Scientist: Which surface of the target does this minibinder cover? The target is a GAF domain-containing protein from Alphaproteobacteria: MPRHTYDPGGIAAVMAEASAEPGQPDTLFRAVDDLTRETVGHILFTVLANLPKSGEVERMHSSRPREYPLLGRKRMGPTPWGDRVLKDGRTWFGRNADDIRWAFPDHELILSLGCESCLNAPVRYDGRVLGVISVLGPEGAYEEEDLGLLALLTPYLVPPLLSAQTTPRSIS

The 68-residue binder starts as: MTEEEREEQRRMTRAFLKNPESFTEEQLAEFIPIFGELIAKIVLVWLRENGADPALIALVERRLAEFE

Computed backbone of the complex, before any changes:
Amino acid sequence: MPRHTYDPGGIAAVMAEASAEPGQPDTLFRAVDDLTRETVGHILFTVLANLPKSGEVERMHSSRPREYPLLGRKRMGPTPWGDRVLKDGRTWFGRNADDIRWAFPDHELILSLGCESCLNAPVRYDGRVLGVISVLGPEGAYEEEDLGLLALLTPYLVPPLLSAQTTPRSIS
Amino acid sequence: MTEEEREEQRRMTRAFLKNPESFTEEQLAEFIPIFGELIAKIVLVWLRENGADPALIALVERRLAEFE
């Protein structure tokens, strides 16, 4: 397949600036959140840490902290979504409300926010899935190519997700 | 900004990131006023790397100053 002309240099420059600033990991999480909002839009944006020993994910960043607070956990494995995204490290595109119901046990709250489509991009490192970018918006908000744009952002989340695995954000 | 304007901003942003060479400098000048801060920074990097007209670079720099 011929590649379209695409210059990731600007994205890299912006993310390098964010990576160098104080306030990590929150500075990087906010930069990815903001860039995603400006490019594809979202009702809800989260970064989830993968906790494979318990089959859970832990929310390390949320654009809607009242509804989806930090350090909230949910069990996402073993499920077909978890096998695809958390185990196999594959992207997922949920196109409508039925896909949301299929993927997420908390789908009622998700749908109540108006979220009827979803992009998931796993953060892969050293053969592991450290976490997932999760982008939710109304039906028709997203297209398959948006996953490719998110893939350019996931490497910048490796340091904060590794840090979260070795330095707890909350003791209790 | 209206919802229609936000949707147009996102459409133009996707198109630029996917294929920046498809944009003329006239088109970019027209859309610079509606780009958000991060997108404007990305556009600036691309313009500098591609030897764009200094007037267009200055327009992006003025847009970025609005976020300070």

Colleague: It covers a patch of helices and neighboring loops, where nonpolar side chains lie among acidic ones. The binder faces it with its first and third helices. All the structures, and every gain, loss or lack of change, are estimated by computation rather than measured.

Scientist: Taking the best binder so far as the parent sequence, what does R14E do?

Colleague: Binder Arg14, in helix 1, touches target Val40, hydrogen-bonds to the Ala141 backbone and forms salt bridges with Glu143 and Asp146. The design ranks far lower. It has no reliable placement, probably because glutamate repels those acids.

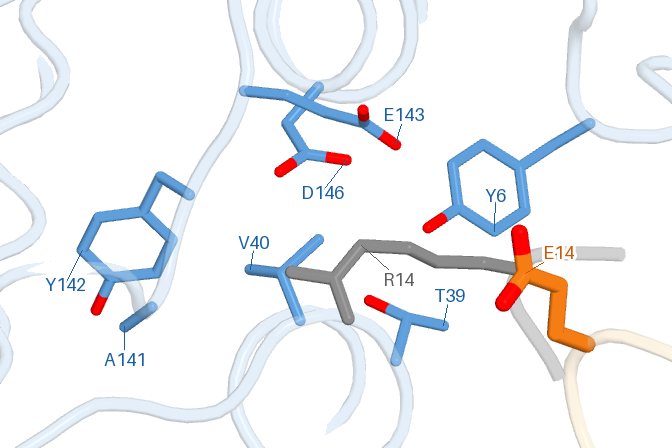
R14E near target Glu143 and Asp146, with the old side chain gray, the new one orange and target residues blue. Throughout, dashed lines are the polar contacts of just the one model drawn; the text counts only contacts that most of the models share.

Scientist: And L17V?

Colleague: Binder Leu17, in helix 1, rests against target Tyr6 and Thr39. The replacement is computed to be strongly unfavorable. The complex becomes uncertain; valine may be too short to reach them.

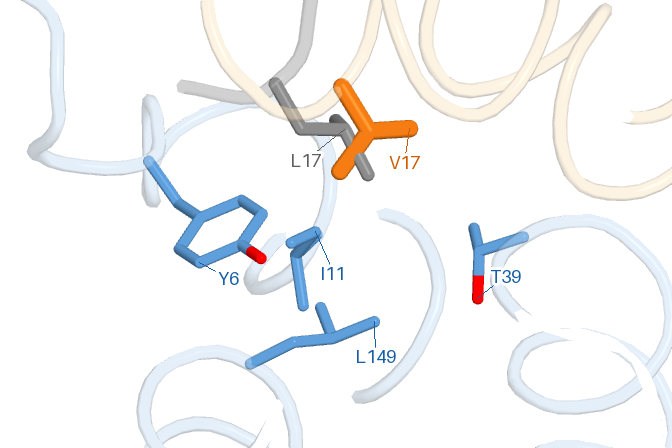
L17V with target Tyr6 and Thr39.

Scientist: What about I39Y?

Colleague: Binder Ile39, in helix 3, contacts target Glu38 and hydrogen-bonds to it through its own backbone. This ranks much lower. No dependable arrangement emerges, perhaps because the ring is too bulky.

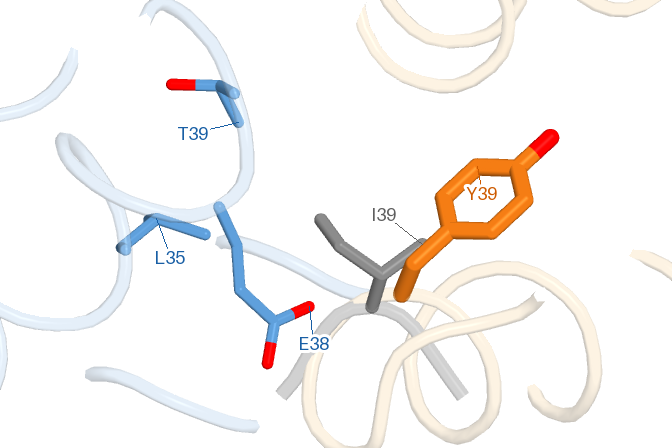
I39Y near target Leu35, Glu38 and Thr39.

Scientist: How does G36L fare?

Colleague: Binder Gly36, in a loop, grazes target Glu38. The design ranks lower. Leucine leans on Glu38, but binder Leu38 loses its backbone hydrogen bond there, and binder Arg14 its salt bridge to target Glu143. The loop may need glycine's flexibility.

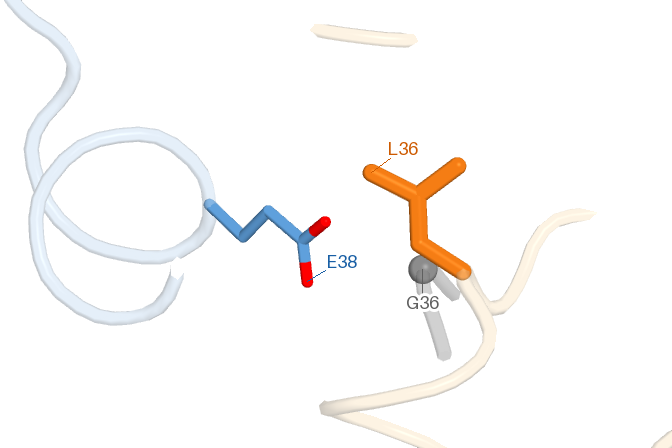
G36L beside target Glu38.

Scientist: What happens with L17M/I39M?

Colleague: Binder Leu17 touches target Tyr6 and Thr39, while binder Ile39 meets target Glu38. The pair is computed to be unfavorable. Met17 additionally reaches target Ile11 and Leu149, while Met39 keeps only the backbone bond. Lost packing might outweigh the gain, but neither replacement is isolated.

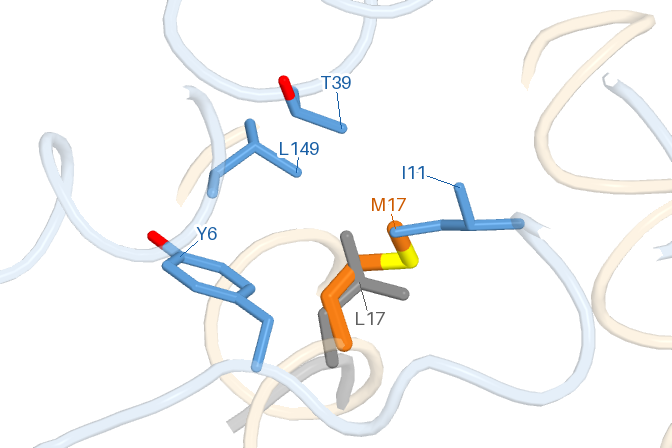
L17M among target Tyr6, Ile11, Thr39 and Leu149.

Scientist: And K18L?

Colleague: Binder Lys18, in helix 1, brushes target Thr5, Tyr6 and Glu145. Leucine ranks far lower. The binder's position becomes unclear, suggesting that positive charge matters near this acidic stretch.

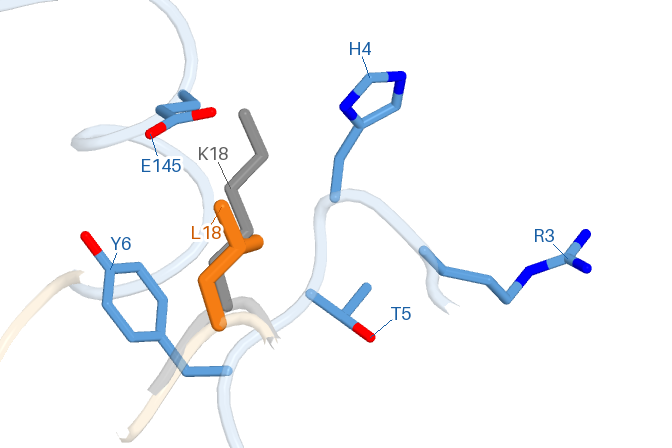
K18L near target Thr5, Tyr6 and Glu145.

Scientist: What does E49L do?

Colleague: Binder Glu49, in helix 3, has no lasting target contact. The replacement is computed to be very unfavorable. Leucine has none either, and binder Leu38 loses its packing against target Glu38. These contacts hardly explain the drop.

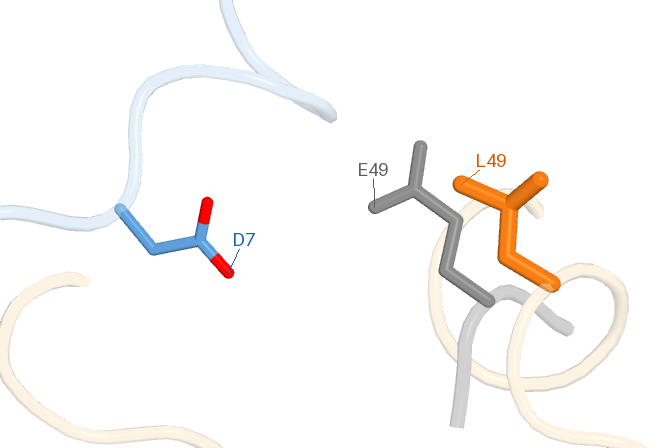
E49L with target Asp7.

Scientist: How about P20I?

Colleague: Binder Pro20, in a loop, just reaches target Asp7. The design ranks much lower. Isoleucine finds no steady partner, and binder Leu38 again loses packing against target Glu38. Proline's rigidity may shape the loop.

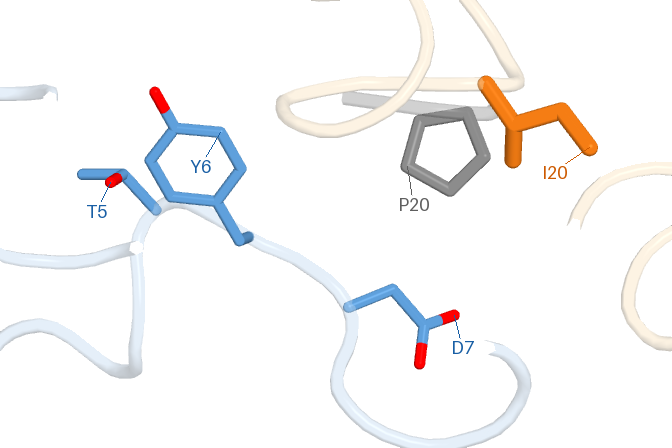
P20I near target Thr5, Tyr6 and Asp7.

Scientist: And its neighbor, with N19I?

Colleague: Binder Asn19, in that loop, makes no persistent target contact. This ranks lower. Isoleucine also stays free, while binder Arg14 moves its hydrogen bond from the backbone of target Ala141 to that of Thr39. The cause is unclear.

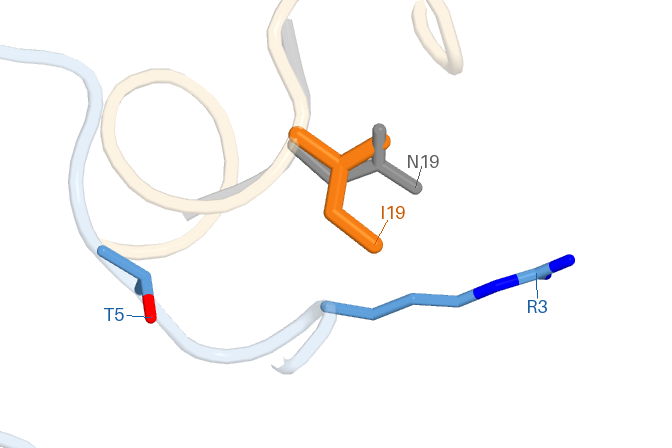
N19I with target Arg3 and Thr5.

Scientist: What about P20M?

Colleague: It removes the proline that skims target Asp7, and is computed to be strongly unfavorable. The binder cannot be placed reliably, again consistent with a structural role for proline.

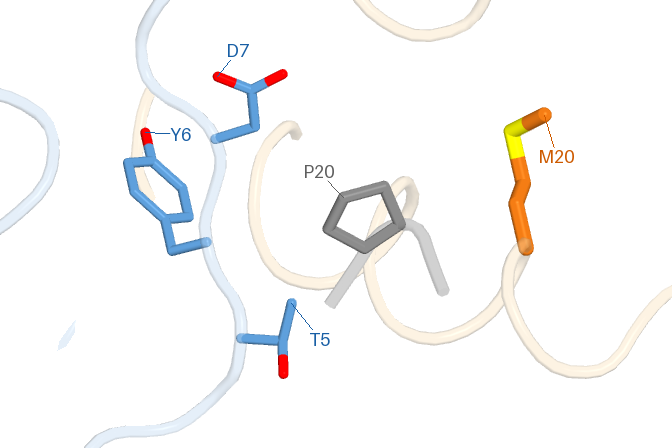
P20M laid onto the earlier design's pose, near target Thr5, Tyr6 and Asp7.

Scientist: How does E8L/I39T fare?

Colleague: Binder Glu8, in helix 1, has no steady target partner; binder Ile39 lies against target Glu38. The design ranks far higher and becomes the parent sequence. Leu8 remains unengaged. The new Thr39 keeps the backbone bond to Glu38 and adds another hydrogen bond, while binder Thr13 and the Glu37 backbone also engage that glutamate. A small hydroxyl-bearing side chain plausibly suits the carboxylate, though E8L may contribute.

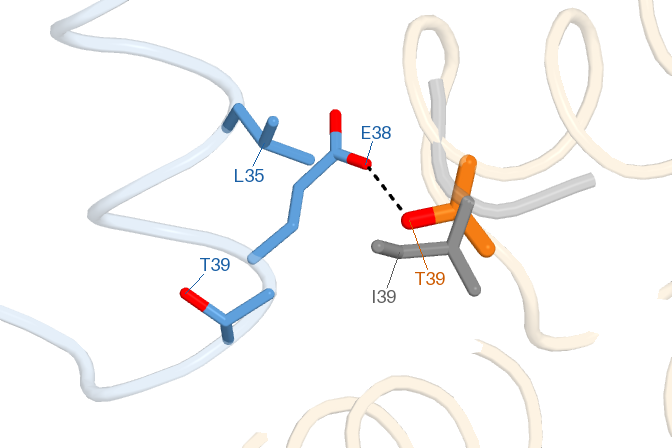
I39T near target Leu35, Glu38 and Thr39.

Scientist: From there, what does K18L/L38K do?

Colleague: Binder Lys18 now touches target Tyr6 and forms a salt bridge with Glu145. Binder Leu38, in helix 3, contacts target Val14, Asp34 and Leu35, its backbone bonding to Glu38. The pair ranks far lower. No convincing complex appears; losing the bridge and burying a charge could both hurt.

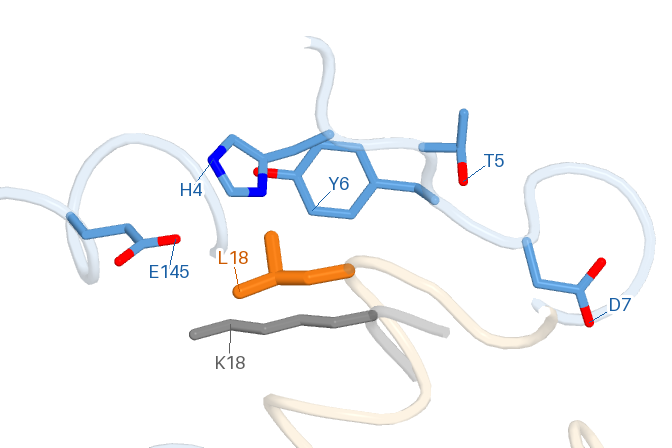
K18L with target Tyr6 and Glu145.

Scientist: And I42L?

Colleague: Binder Ile42, in helix 3, nestles against target Gly10, Ile11, Val14 and Leu35. Leucine is computed to be highly unfavorable. It loses Leu35, and binder Val45 loses target Ala13. Since these side chains are isomers, branching probably determines the fit.

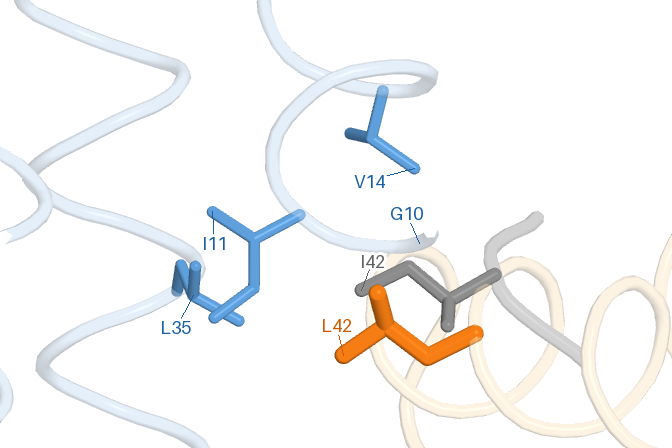
I42L among target Gly10, Ile11, Val14 and Leu35.

Scientist: What about T13Q?

Colleague: Binder Thr13, in helix 1, sits against target Glu38 and Thr39. The design ranks lower. Glutamine trades that packing for a hydrogen bond to the Glu38 backbone, apparently a poor exchange.

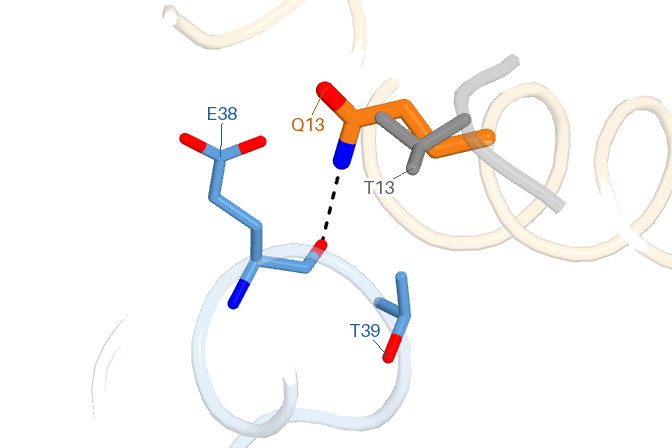
T13Q beside target Glu38 and Thr39.

Scientist: What happens with T39E/V45E?

Colleague: Binder Thr39 hydrogen-bonds to target Glu38, and binder Val45, also in helix 3, touches target Ala13. This ranks much lower. The placement is uncertain; repulsion from Glu38, a charge against alanine, or both could be responsible.

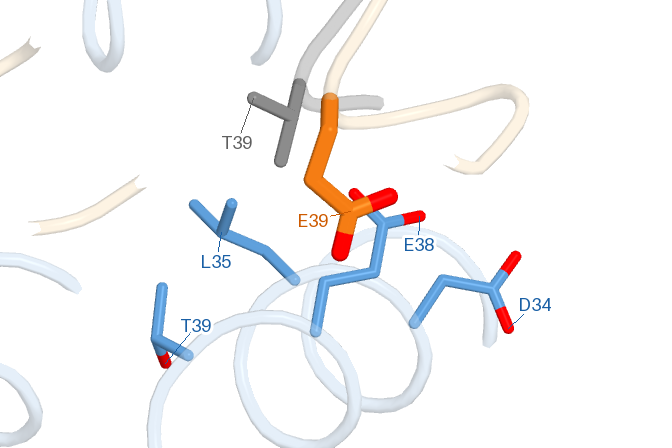
T39E laid onto the earlier design's pose, near target Asp34 and Glu38.

Scientist: And T13K?

Colleague: It replaces the threonine lying against target Glu38 and Thr39, and is computed to be very unfavorable. No reliable complex emerges despite the complementary charge. As with glutamine, a long side chain seems to fit poorly.

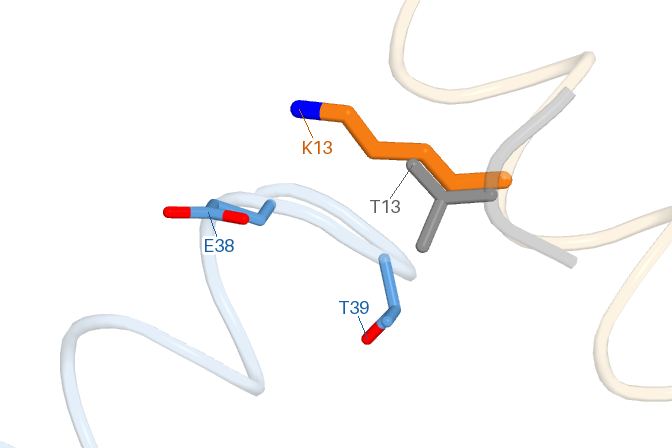
T13K beside target Glu38 and Thr39.

Scientist: How does K18R fare?

Colleague: Binder Lys18 contacts target Tyr6 and pairs with Glu145. Arginine ranks higher and joins the parent sequence. It still touches both, hydrogen-bonds to Tyr6 and forms salt bridges with target Glu143 and Asp146 instead. Its broad guanidinium group likely reaches more partners.

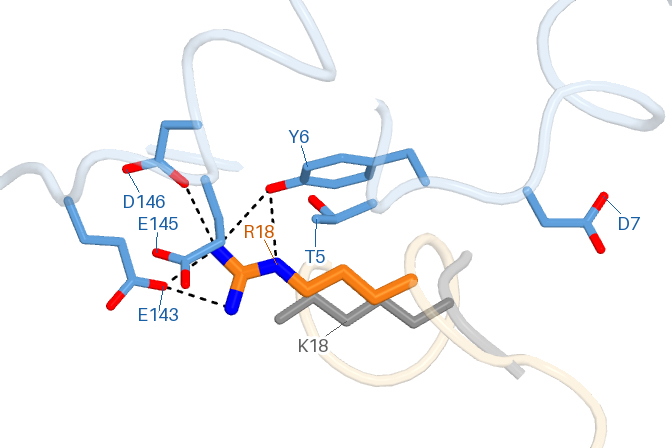
K18R with target Tyr6, Glu143, Glu145 and Asp146.

Scientist: What about R18H/E37T?

Colleague: Binder Arg18 holds target Tyr6 and those acids; binder Glu37, in helix 3, bonds through its backbone to target Glu38. The pair is computed to be unfavorable. Thr37 keeps that bond, but His18 only hydrogen-bonds to the backbone of target Thr5. Shorter, mostly neutral histidine may explain the decline, though the replacements cannot be separated.

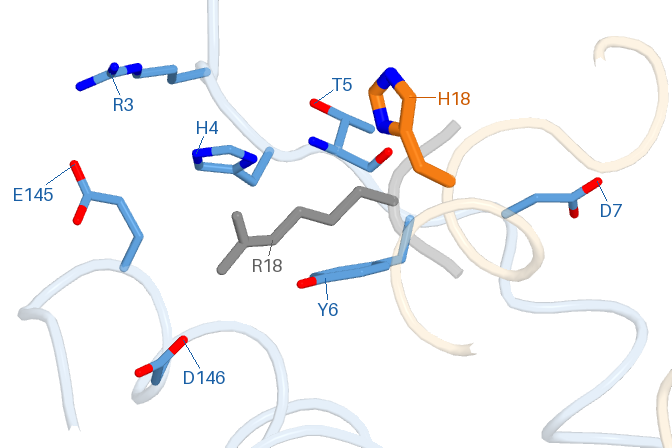
R18H near target Thr5, Tyr6, Glu145 and Asp146.

Scientist: And L38M?

Colleague: Binder Leu38 now touches target Ala31, Asp34 and Leu35, with its backbone bond to Glu38. The design ranks higher and is carried forward. Methionine keeps these contacts and adds target Val14, probably because its flexible chain follows the nonpolar surface. Contacts shift elsewhere too, with binder Glu37 approaching the like-charged target Asp34.

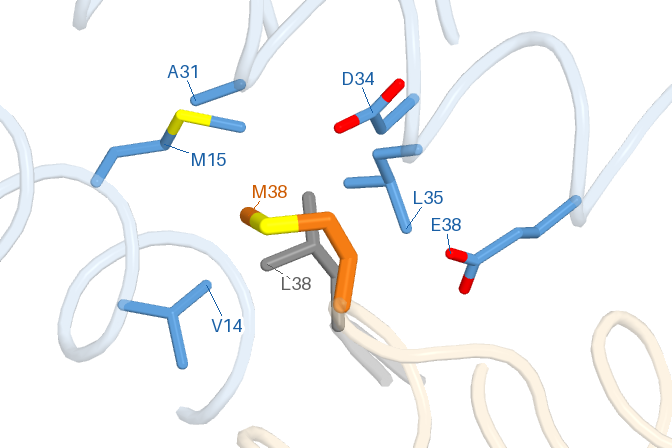
L38M among target Val14, Ala31, Asp34 and Leu35.

Scientist: Which design is best overall?

Colleague: The one carrying E8L/K18R/L38M/I39T, which ranks far above the start and has a confidently predicted interface: MTEEERELQRRMTRAFLRNPESFTEEQLAEFIPIFGEMTAKIVLVWLRENGADPALIALVERRLAEFE

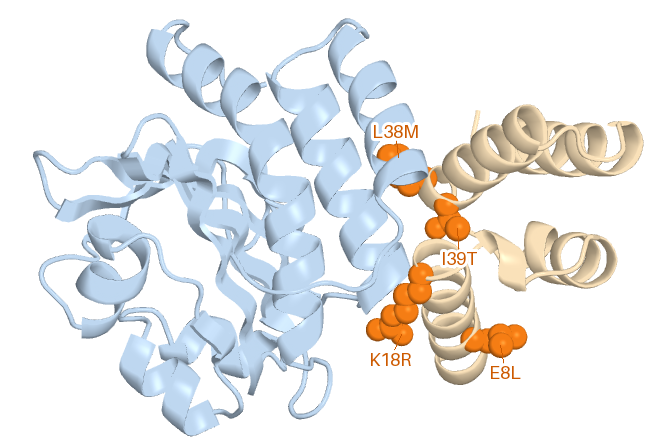
The final complex, with the target pale blue, the binder pale orange and side chains that differ from the start as orange spheres.

Scientist: So what does this target want from a binder?

Colleague: On helix 3, the predictions favor well-fitted nonpolar side chains: binder Met38 and Ile42 against target Val14 and Leu35, and binder Val45 against target Ala13. They also favor hydrogen bonds to target Glu38 from the backbone of binder residues 37 to 39 and from threonine at 39, although that threonine's benefit is seen only alongside Leu8.

On helix 1, they favor compact Thr13, Leu17 against target Tyr6, and arginines at 14 and 18 facing the target's acidic stretch. The arginines' partners vary: in the final model both touch Tyr6, and only Arg18 forms a salt bridge, with target Glu145.

They argue against removing those positive charges, lengthening binder residue 13, shortening 17, changing the branching at 42, or putting a large ring, and possibly an acid, at 39. They also favor keeping binder Asn19, Pro20, Gly36 and Glu49, even though these make little or no contact with the target.